The target is the glutathione peroxidase homolog BsaA from Staphylococcus epidermidis.

Target sequence: MSIYDIAVENYDGSTYLLKRYKGKVLIIVNTATNCTLNDQFNKLEMLYKKYHKYGLEILSFPCNDFNNQEPGLIKDIYRVYKYKFGITFPIHAKINVNGEHEHPLYTLLKCKQPGLFGSQIKWNFTKFVVDQQGNIVKRFLPCDNPNQMEKLIRQLLK

Starting minibinder sequence: DAEYAAKASEVRKQFALFTPIVRQPLGSSGLSRRARRQEKRGARRMLRELRAFAERHVPDLARELFGN

Modelled complex:
Amino acid sequence: MSIYDIAVENYDGSTYLLKRYKGKVLIIVNTATNCTLNDQFNKLEMLYKKYHKYGLEILSFPCNDFNNQEPGLIKDIYRVYKYKFGITFPIHAKINVNGEHEHPLYTLLKCKQPGLFGSQIKWNFTKFVVDQQGNIVKRFLPCDNPNQMEKLIRQLLK
Amino acid sequence: DAEYAAKASEVRKQFALFTPIVRQPLGSSGLSRRARRQEKRGARRMLRELRAFAERHVPDLARELFGN
């Protein structure tokens, strides 16, 4: 199954296939606003502003799987993303990333980049990088050095 | 040998992620006390799972990090 055959739902309920991003480098990230790691929103936005015109997209997926840190309705979550954190990259409907109801996107991501400490997503702000052909090339832990992810993005965008 | 090193690196990264969360005082972040308590509980659970993994796969490192 190609990542481009997967449908995702925007914050507003509209759906689309990831094939619209053919030729783009993607960062796919599960996010939460009530997490001590929420400073990563600013880091992701800075990366987006720097590379979006060169073909980078960042797809954020609000997720409540970890410590109930993204509760509530998507409309309220969207407002926090936009007005508190200033996010301009795409914001999607809330999903599960592990377990019986995990989104098919995350089933594929974990299959292709399983990690060494089991394939399950461990925490908020886990990132996957996808190349311009739809290959899932790397999984980054929340604590991984952001310079390493930016280096990979630059290599892929060359 | 290369497998041991890769697992050790993973354990070190995960340990570095979760230990500050457990050690940070409840009132030291922008989060409510309830949110911080929930986060600390989650991090403690992850450290228990990490300890079990490290003991099985990288026991010398497990002794270094967790005191075994």

Every structure and outcome here is a computed prediction, and none has been confirmed by experiment.

We begin with Leu50Tyr, in the binder's second helix, where leucine rests against the target's Phe117. The predicted effect on binding is unfavorable. Tyrosine still meets Phe117, but the binder's Glu10 and Gln14 lose touch with it, so the larger ring may crowd its neighbors. The starting design remains the parent, our best design so far.

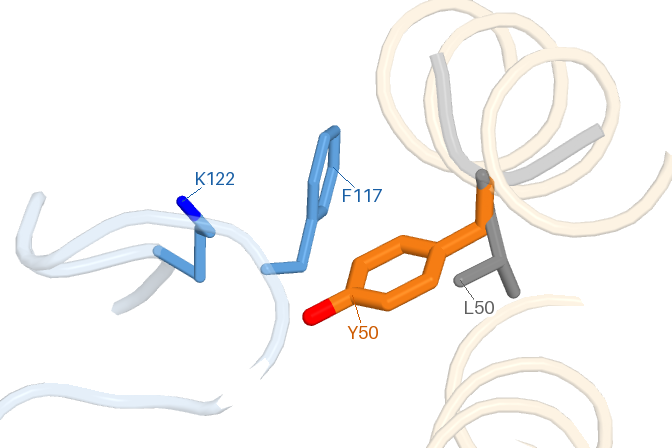
Leu50Tyr is shown beside target Phe117 and Lys122, with the old side chain gray, the new one orange and the target's residues blue. The close-ups each come from a single predicted structure, whose polar contacts are dashed; the text counts only contacts that most of the models share.

Next come Lys7Arg in the first helix and Gln24Asp in the loop, where the old residues graze target Leu116 and Thr36, respectively. Benchmarked against the parent, this variant ranks about equally for predicted binding. Arginine stays peripheral and aspartate finds no lasting partner, so little seems at stake. Neither is kept.

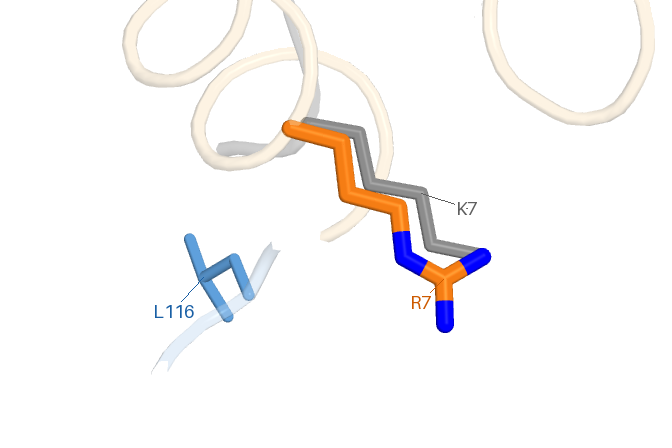
Lys7Arg is shown with target Leu116.

Now take Pro20Tyr in the first helix and Ser32Glu in the second. Neither old residue has a steady partner on the target. The pair leaves the binder's modelled hold tighter, and this becomes the parent. Tyr20 only brushes target Thr36 and Glu32 makes no stable contact, but binder Leu17 now reaches target Leu37, and binder Gln38 hydrogen-bonds to the backbone of target Asn67. The benefit may be indirect, and we can't assign it to either substitution.

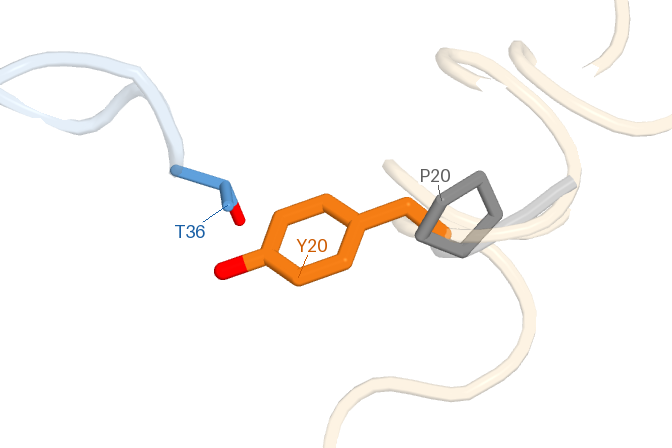
Pro20Tyr is shown with target Thr36.

The following variant combines Lys13Arg with Gln24Ala. Lys13, in the first helix, lies against target Leu141 and forms a salt bridge with Asp144, while Gln24 skims target Thr36. Computed against the parent, the outcome is negative for binding. Arginine keeps the bridge but leaves Leu141, and alanine has no steady contact. Either loss could matter.

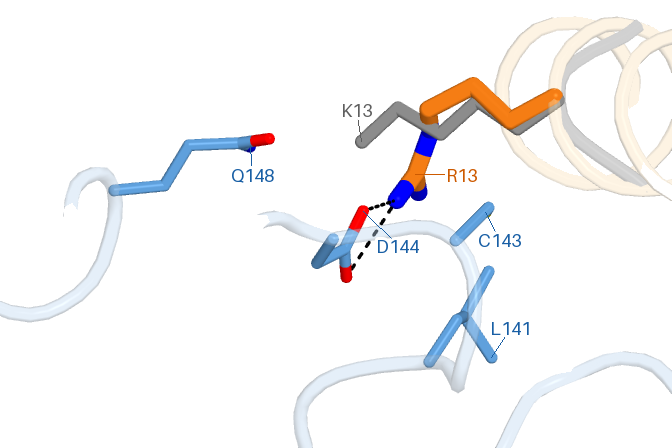
Lys13Arg appears with target Leu141, Cys143 and Asp144.

Lys13Arg returns with Phe53Met, replacing a second-helix ring that touches target Leu116 and Phe117. The prediction is that this leaves the binder about as potent as the parent, so we don't keep it. Arginine again holds only Asp144, and methionine only Phe117. Binder residues 7, 10 and 11 close in on Phe117, perhaps offsetting the losses.

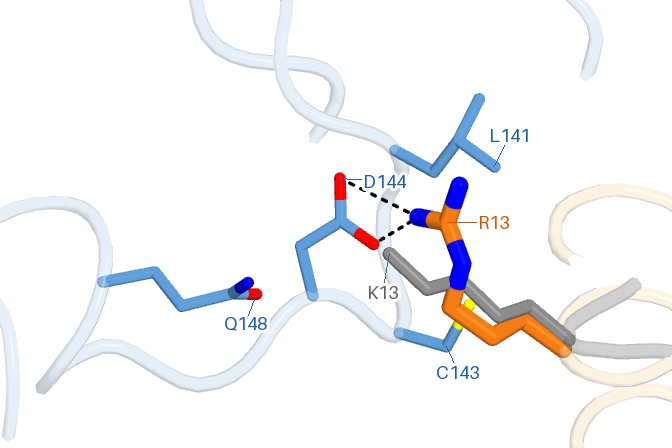
Lys13Arg is drawn near target Leu141, Asp144 and Gln148.

Consider Glu10Phe, Gln14Ile and Gln24Thr together. In the first helix, Glu10 hydrogen-bonds to the target backbone at Leu116 and Phe117, and Gln14 sits against target Phe117 and Leu141. Gln24 is our light contact with Thr36. This variant is predicted to rank below the parent as a binder. Phe10 lies on the hydrophobic patch and Thr24 meets Thr36, but the backbone bonds disappear and Ile14 loses Phe117. Extra hydrophobic surface may be poor compensation for those bonds.

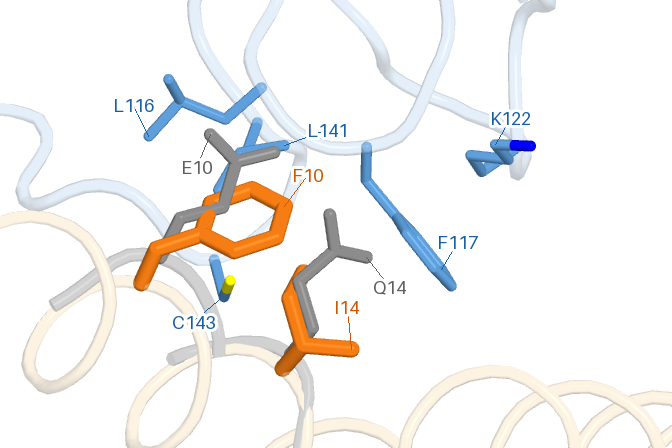
Glu10Phe and Gln14Ile appear with target Leu116, Phe117 and Leu141.

Glu10Trp replaces the same glutamate, accompanied by Ala43Ile and Glu49Phe in the second helix, where the old residues just reach target Trp123 and Phe117, respectively. The predicted effect on binding is strongly unfavorable. No reliable bound arrangement emerges, so contacts can't explain it. Three bulkier side chains may simply not fit.

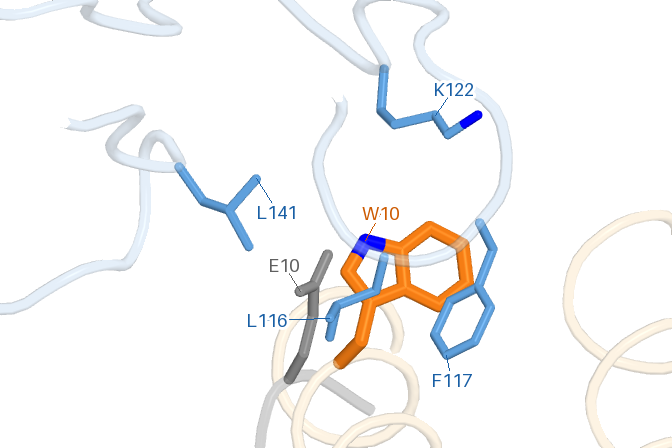
Glu10Trp is drawn with target Leu116, Phe117, Lys122 and Leu141.

We turn to Gln38Lys with Phe53Tyr. Gln38, in the second helix, bonds to the backbone of target Asn67, and Phe53 covers target Leu116 and Phe117. Set against the parent, the variant ranks slightly lower for predicted binding. Tyrosine adds a hydrogen bond to the Leu116 backbone, while lysine touches Asn67 and Asn68 without the old bond. The trade seems not quite to pay.

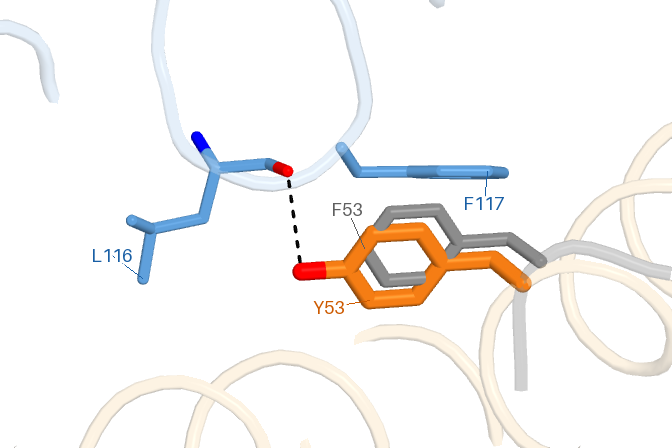
Phe53Tyr is shown with target Leu116 and Phe117.

What about Gln38Arg with Phe53Tyr, starting from those same contacts? This leaves the modelled hold looser than the parent's. The new contacts match those of the lysine variant, so they don't explain why arginine brings a clearer drop.

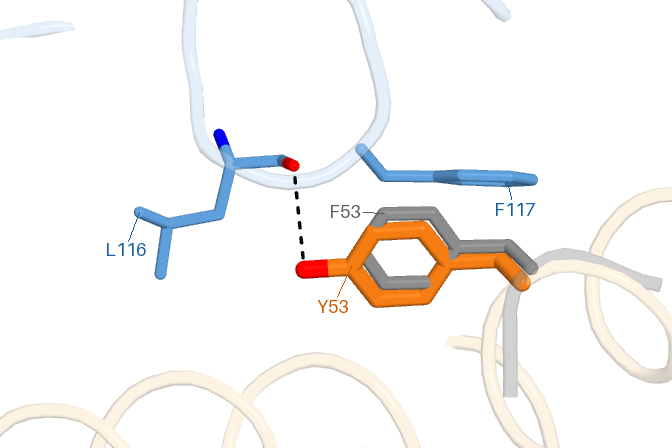
Target Leu116 and Phe117 are drawn beside Phe53Tyr.

Now we combine Lys7Ala, Lys13Arg and Ala35Phe. In this parent Lys7 leans on target Leu116, Lys13 meets target Leu141 and Asp144, and Ala35, in the second helix, has no steady partner. The computed outcome is slightly positive for binding, and all three carry forward. Ala7 mostly releases Leu116, and Arg13 keeps the salt bridge. Phe35 settles against target Asn34, Gln69 and Pro71, and both its backbone and binder Arg36 hydrogen-bond to Gln69. That new patch plausibly helps, though this variant doesn't isolate it.

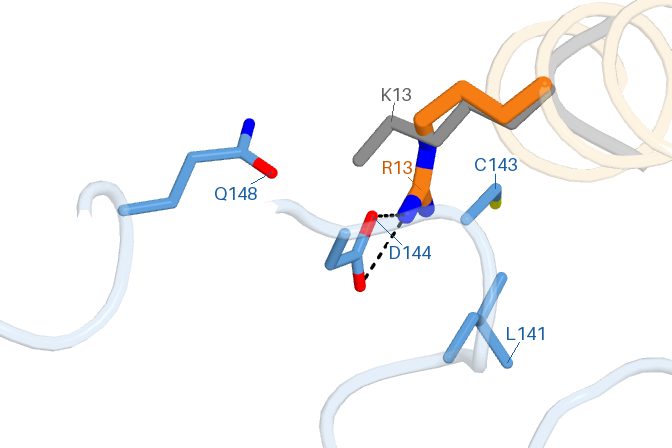
Lys13Arg is shown with target Leu141, Cys143 and Asp144.

Along the second helix, we try Arg36Leu, Gln38Tyr and Glu39Gln. Arg36 hydrogen-bonds to target Asn34, Thr36 and Gln69, Gln38 touches target Asn67, and Glu39 bonds to target Thr36 and rests on Trp123. The variant is expected to rank far below the parent as a binder. Tyr38 reaches Asn67 and Asn68, and Gln39 still bonds to the target backbone, but Leu36 loses arginine's bonds and binder Phe35 lets go of Gln69 and Pro71. Disruption of this polar network is the likely cost.

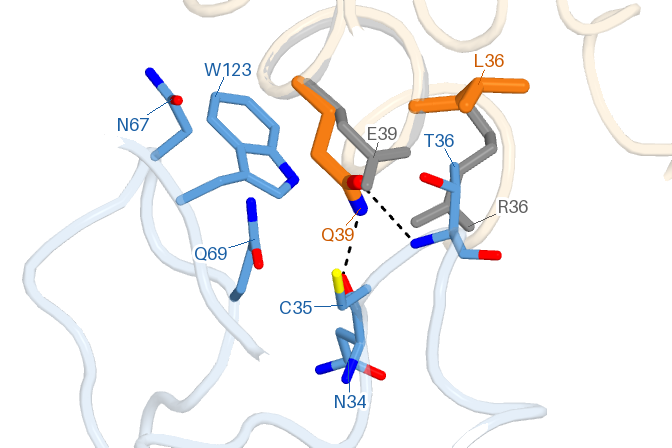
Glu39Gln and Arg36Leu appear with target Asn34, Thr36, Gln69 and Trp123.

Arg13Tyr, on its own, replaces the salt-bridge partner of target Asp144. The computed effect on binding is unfavorable. Tyrosine only grazes Leu141 and Asp144, which suggests that a neutral ring can't stand in for the positive charge.

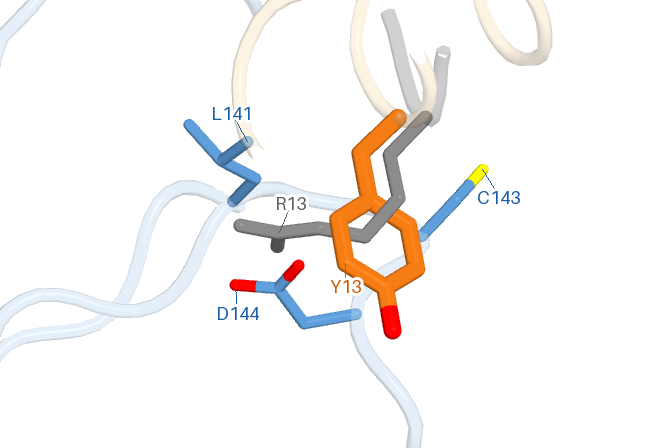
Arg13Tyr is shown with target Leu141, Cys143 and Asp144.

Next are Phe35Tyr, Gln38Leu and Gly42Ile, all in the second helix. Phe35 covers target Asn34, Gln69 and Pro71, Gln38 meets target Asn67, and Gly42 lightly touches Asn67 and Trp123. Benchmarked against the parent, the variant ranks far lower for predicted binding. Tyr35 bonds to Asn34 but loses Pro71, Leu38 keeps Asn67, and Ile42 presses on Asn67 and Trp123. The first helix also loses contacts with target Leu141 and Leu37, so added bulk may shift the whole binder.

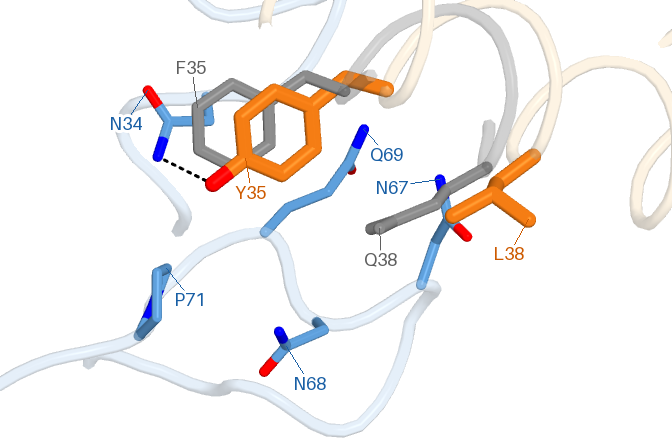
Phe35Tyr and Gln38Leu appear with target Asn34, Asn67, Gln69 and Pro71.

Arg36Asn changes just the residue that bonds to target Asn34, Thr36 and Gln69. It leaves the predicted hold looser. Asparagine makes no lasting contact, and binder Phe35 loses Gln69 too. Arginine's reach and multiple hydrogen-bond donors probably organize this corner.

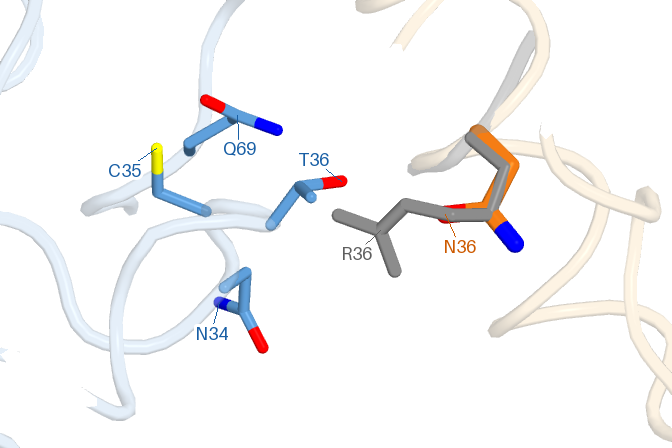
Arg36Asn is drawn with target Asn34, Thr36 and Gln69.

Phe35Leu with Phe53Tyr alters two rings, one on target Asn34, Gln69 and Pro71, the other on target Leu116 and Phe117. Computed against the parent, the outcome is probably negative for binding. Tyr53 again bonds to the Leu116 backbone, but Leu35 retains only Asn34, and binder Arg36 loses its bonds to target Thr36 and Gln69. Those losses may outweigh the gain.

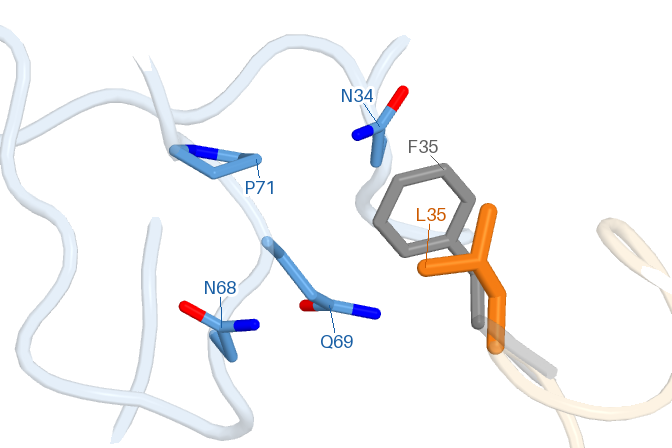
Phe35Leu is shown with target Asn34, Gln69 and Pro71.

At the same two rings, we now make Phe35Ser and Phe53Leu. These are predicted to render the binder about as potent as the parent, which stays. Serine scarcely reaches target Asn34, and leucine keeps only Phe117. New contacts, including binder Val11 on Phe117 and a restored bond from binder Gln38 to Asn67, may compensate, though they don't fully explain the tie.

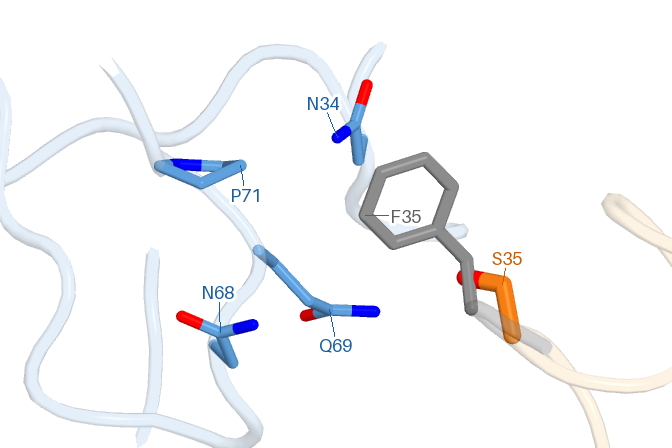
Phe35Ser is shown with target Asn34, Gln69 and Pro71.

Then comes Phe35Leu alone, changing only the ring on target Asn34, Gln69 and Pro71. With it, the binder is expected to rank below the parent. Leucine again keeps only Asn34, and binder Arg36 loses its bond to Gln69. Phenylalanine seems to suit this patch better than leucine, although the serine variant warns us that a ring isn't indispensable.

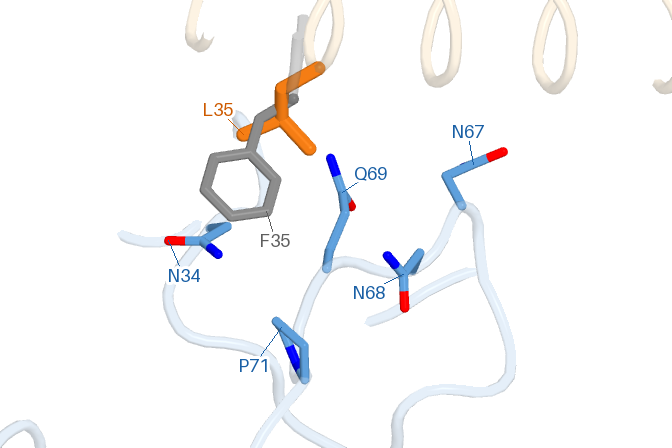
Phe35Leu appears with target Asn34, Asn67, Gln69 and Pro71.

Take Ala6Val with Met46Gln. Ala6, in the first helix, skims target Leu116, and Met46, in the second, spans target Phe117, Lys122 and Trp123. The modelled effect on binding is roughly neutral, and neither is kept. Valine stays marginal and glutamine retains only Trp123. Binder Val11 picks up Phe117, possibly making up the difference.

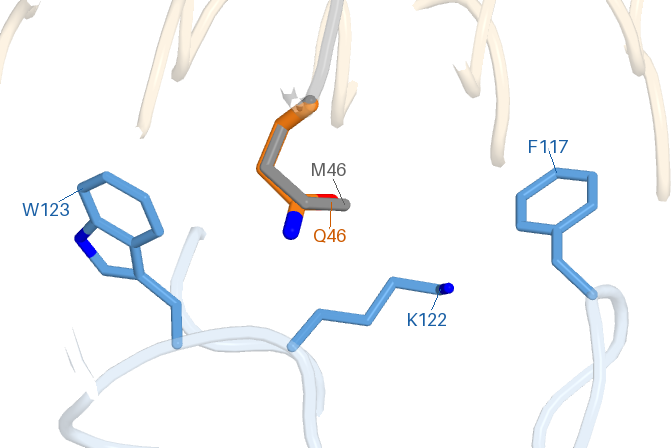
Met46Gln is drawn with target Phe117, Lys122 and Trp123.

Gln14Tyr replaces the first-helix glutamine that lies against target Phe117 and Leu141. Compared with the parent, this variant ranks higher for predicted binding, and we keep it. Tyrosine holds both partners and adds target Lys122, while binder Glu10 gains a bond to the Leu116 backbone and binder Leu17 reaches Trp123. The ring likely fills this space more completely, with a hydroxyl suited to its partly polar edge.

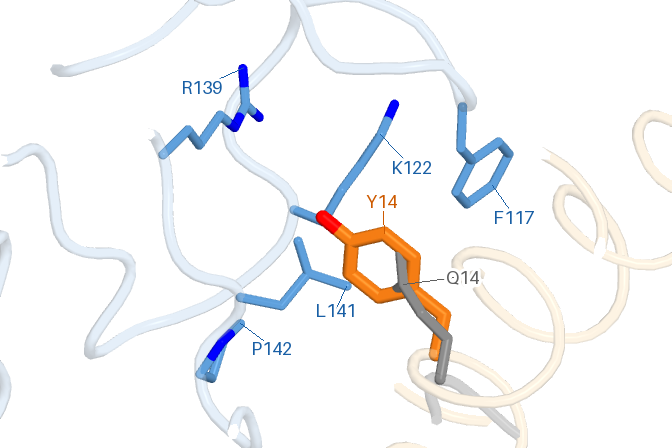
Gln14Tyr is shown with target Phe117, Lys122 and Leu141.

That gives us the best design overall, carrying Lys7Ala, Lys13Arg, Gln14Tyr, Pro20Tyr, Ser32Glu and Ala35Phe. It ranks far above the start for predicted binding, and its interface is modelled with confidence.

Final sequence: DAEYAAAASEVRRYFALFTYIVRQPLGSSGLERRFRRQEKRGARRMLRELRAFAERHVPDLARELFGN

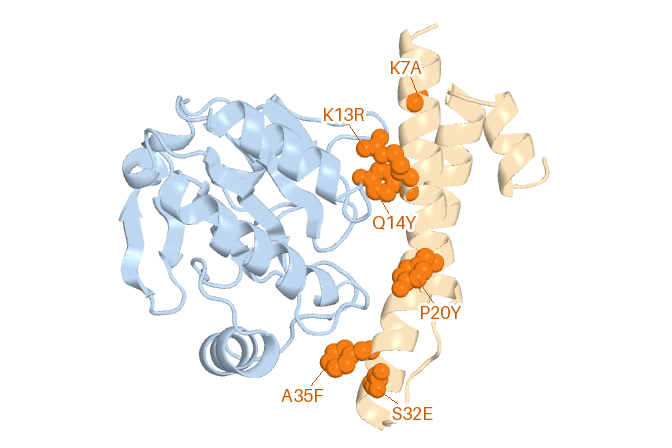
The whole final complex shows the target in pale blue and the binder in pale orange, with side chains that differ from the start as orange spheres.

So what does BsaA want from a binder? The predictions favor two helices that cover the hydrophobic residues of its loops while satisfying nearby polar groups. Around target Leu116, Phe117 and Leu141, they favor tyrosine at binder position 14, the clearest single gain, supported by Leu50 and Phe53, with Glu10 bonding to the target backbone. The binder's nonpolar Leu17, Phe18, Ile21, Ala43 and Met46 surround target Trp123, though positions 46 and 53 tolerate some change in combination.

For the polar contacts, the predictions favor a positive charge at position 13, facing target Asp144, and a long hydrogen-bond donor, arginine, at 36, working beside Glu39 around target Thr36 and Gln69. Next door at 35, they prefer phenylalanine to leucine.

They disfavor giving up those polar anchors, and they disfavor tyrosine at 50. Variants with an aromatic residue at 10, a replacement for Gln38, or isoleucine at the small positions 42 and 43 also fare worse, but those substitutions always come with others, so their individual costs remain uncertain.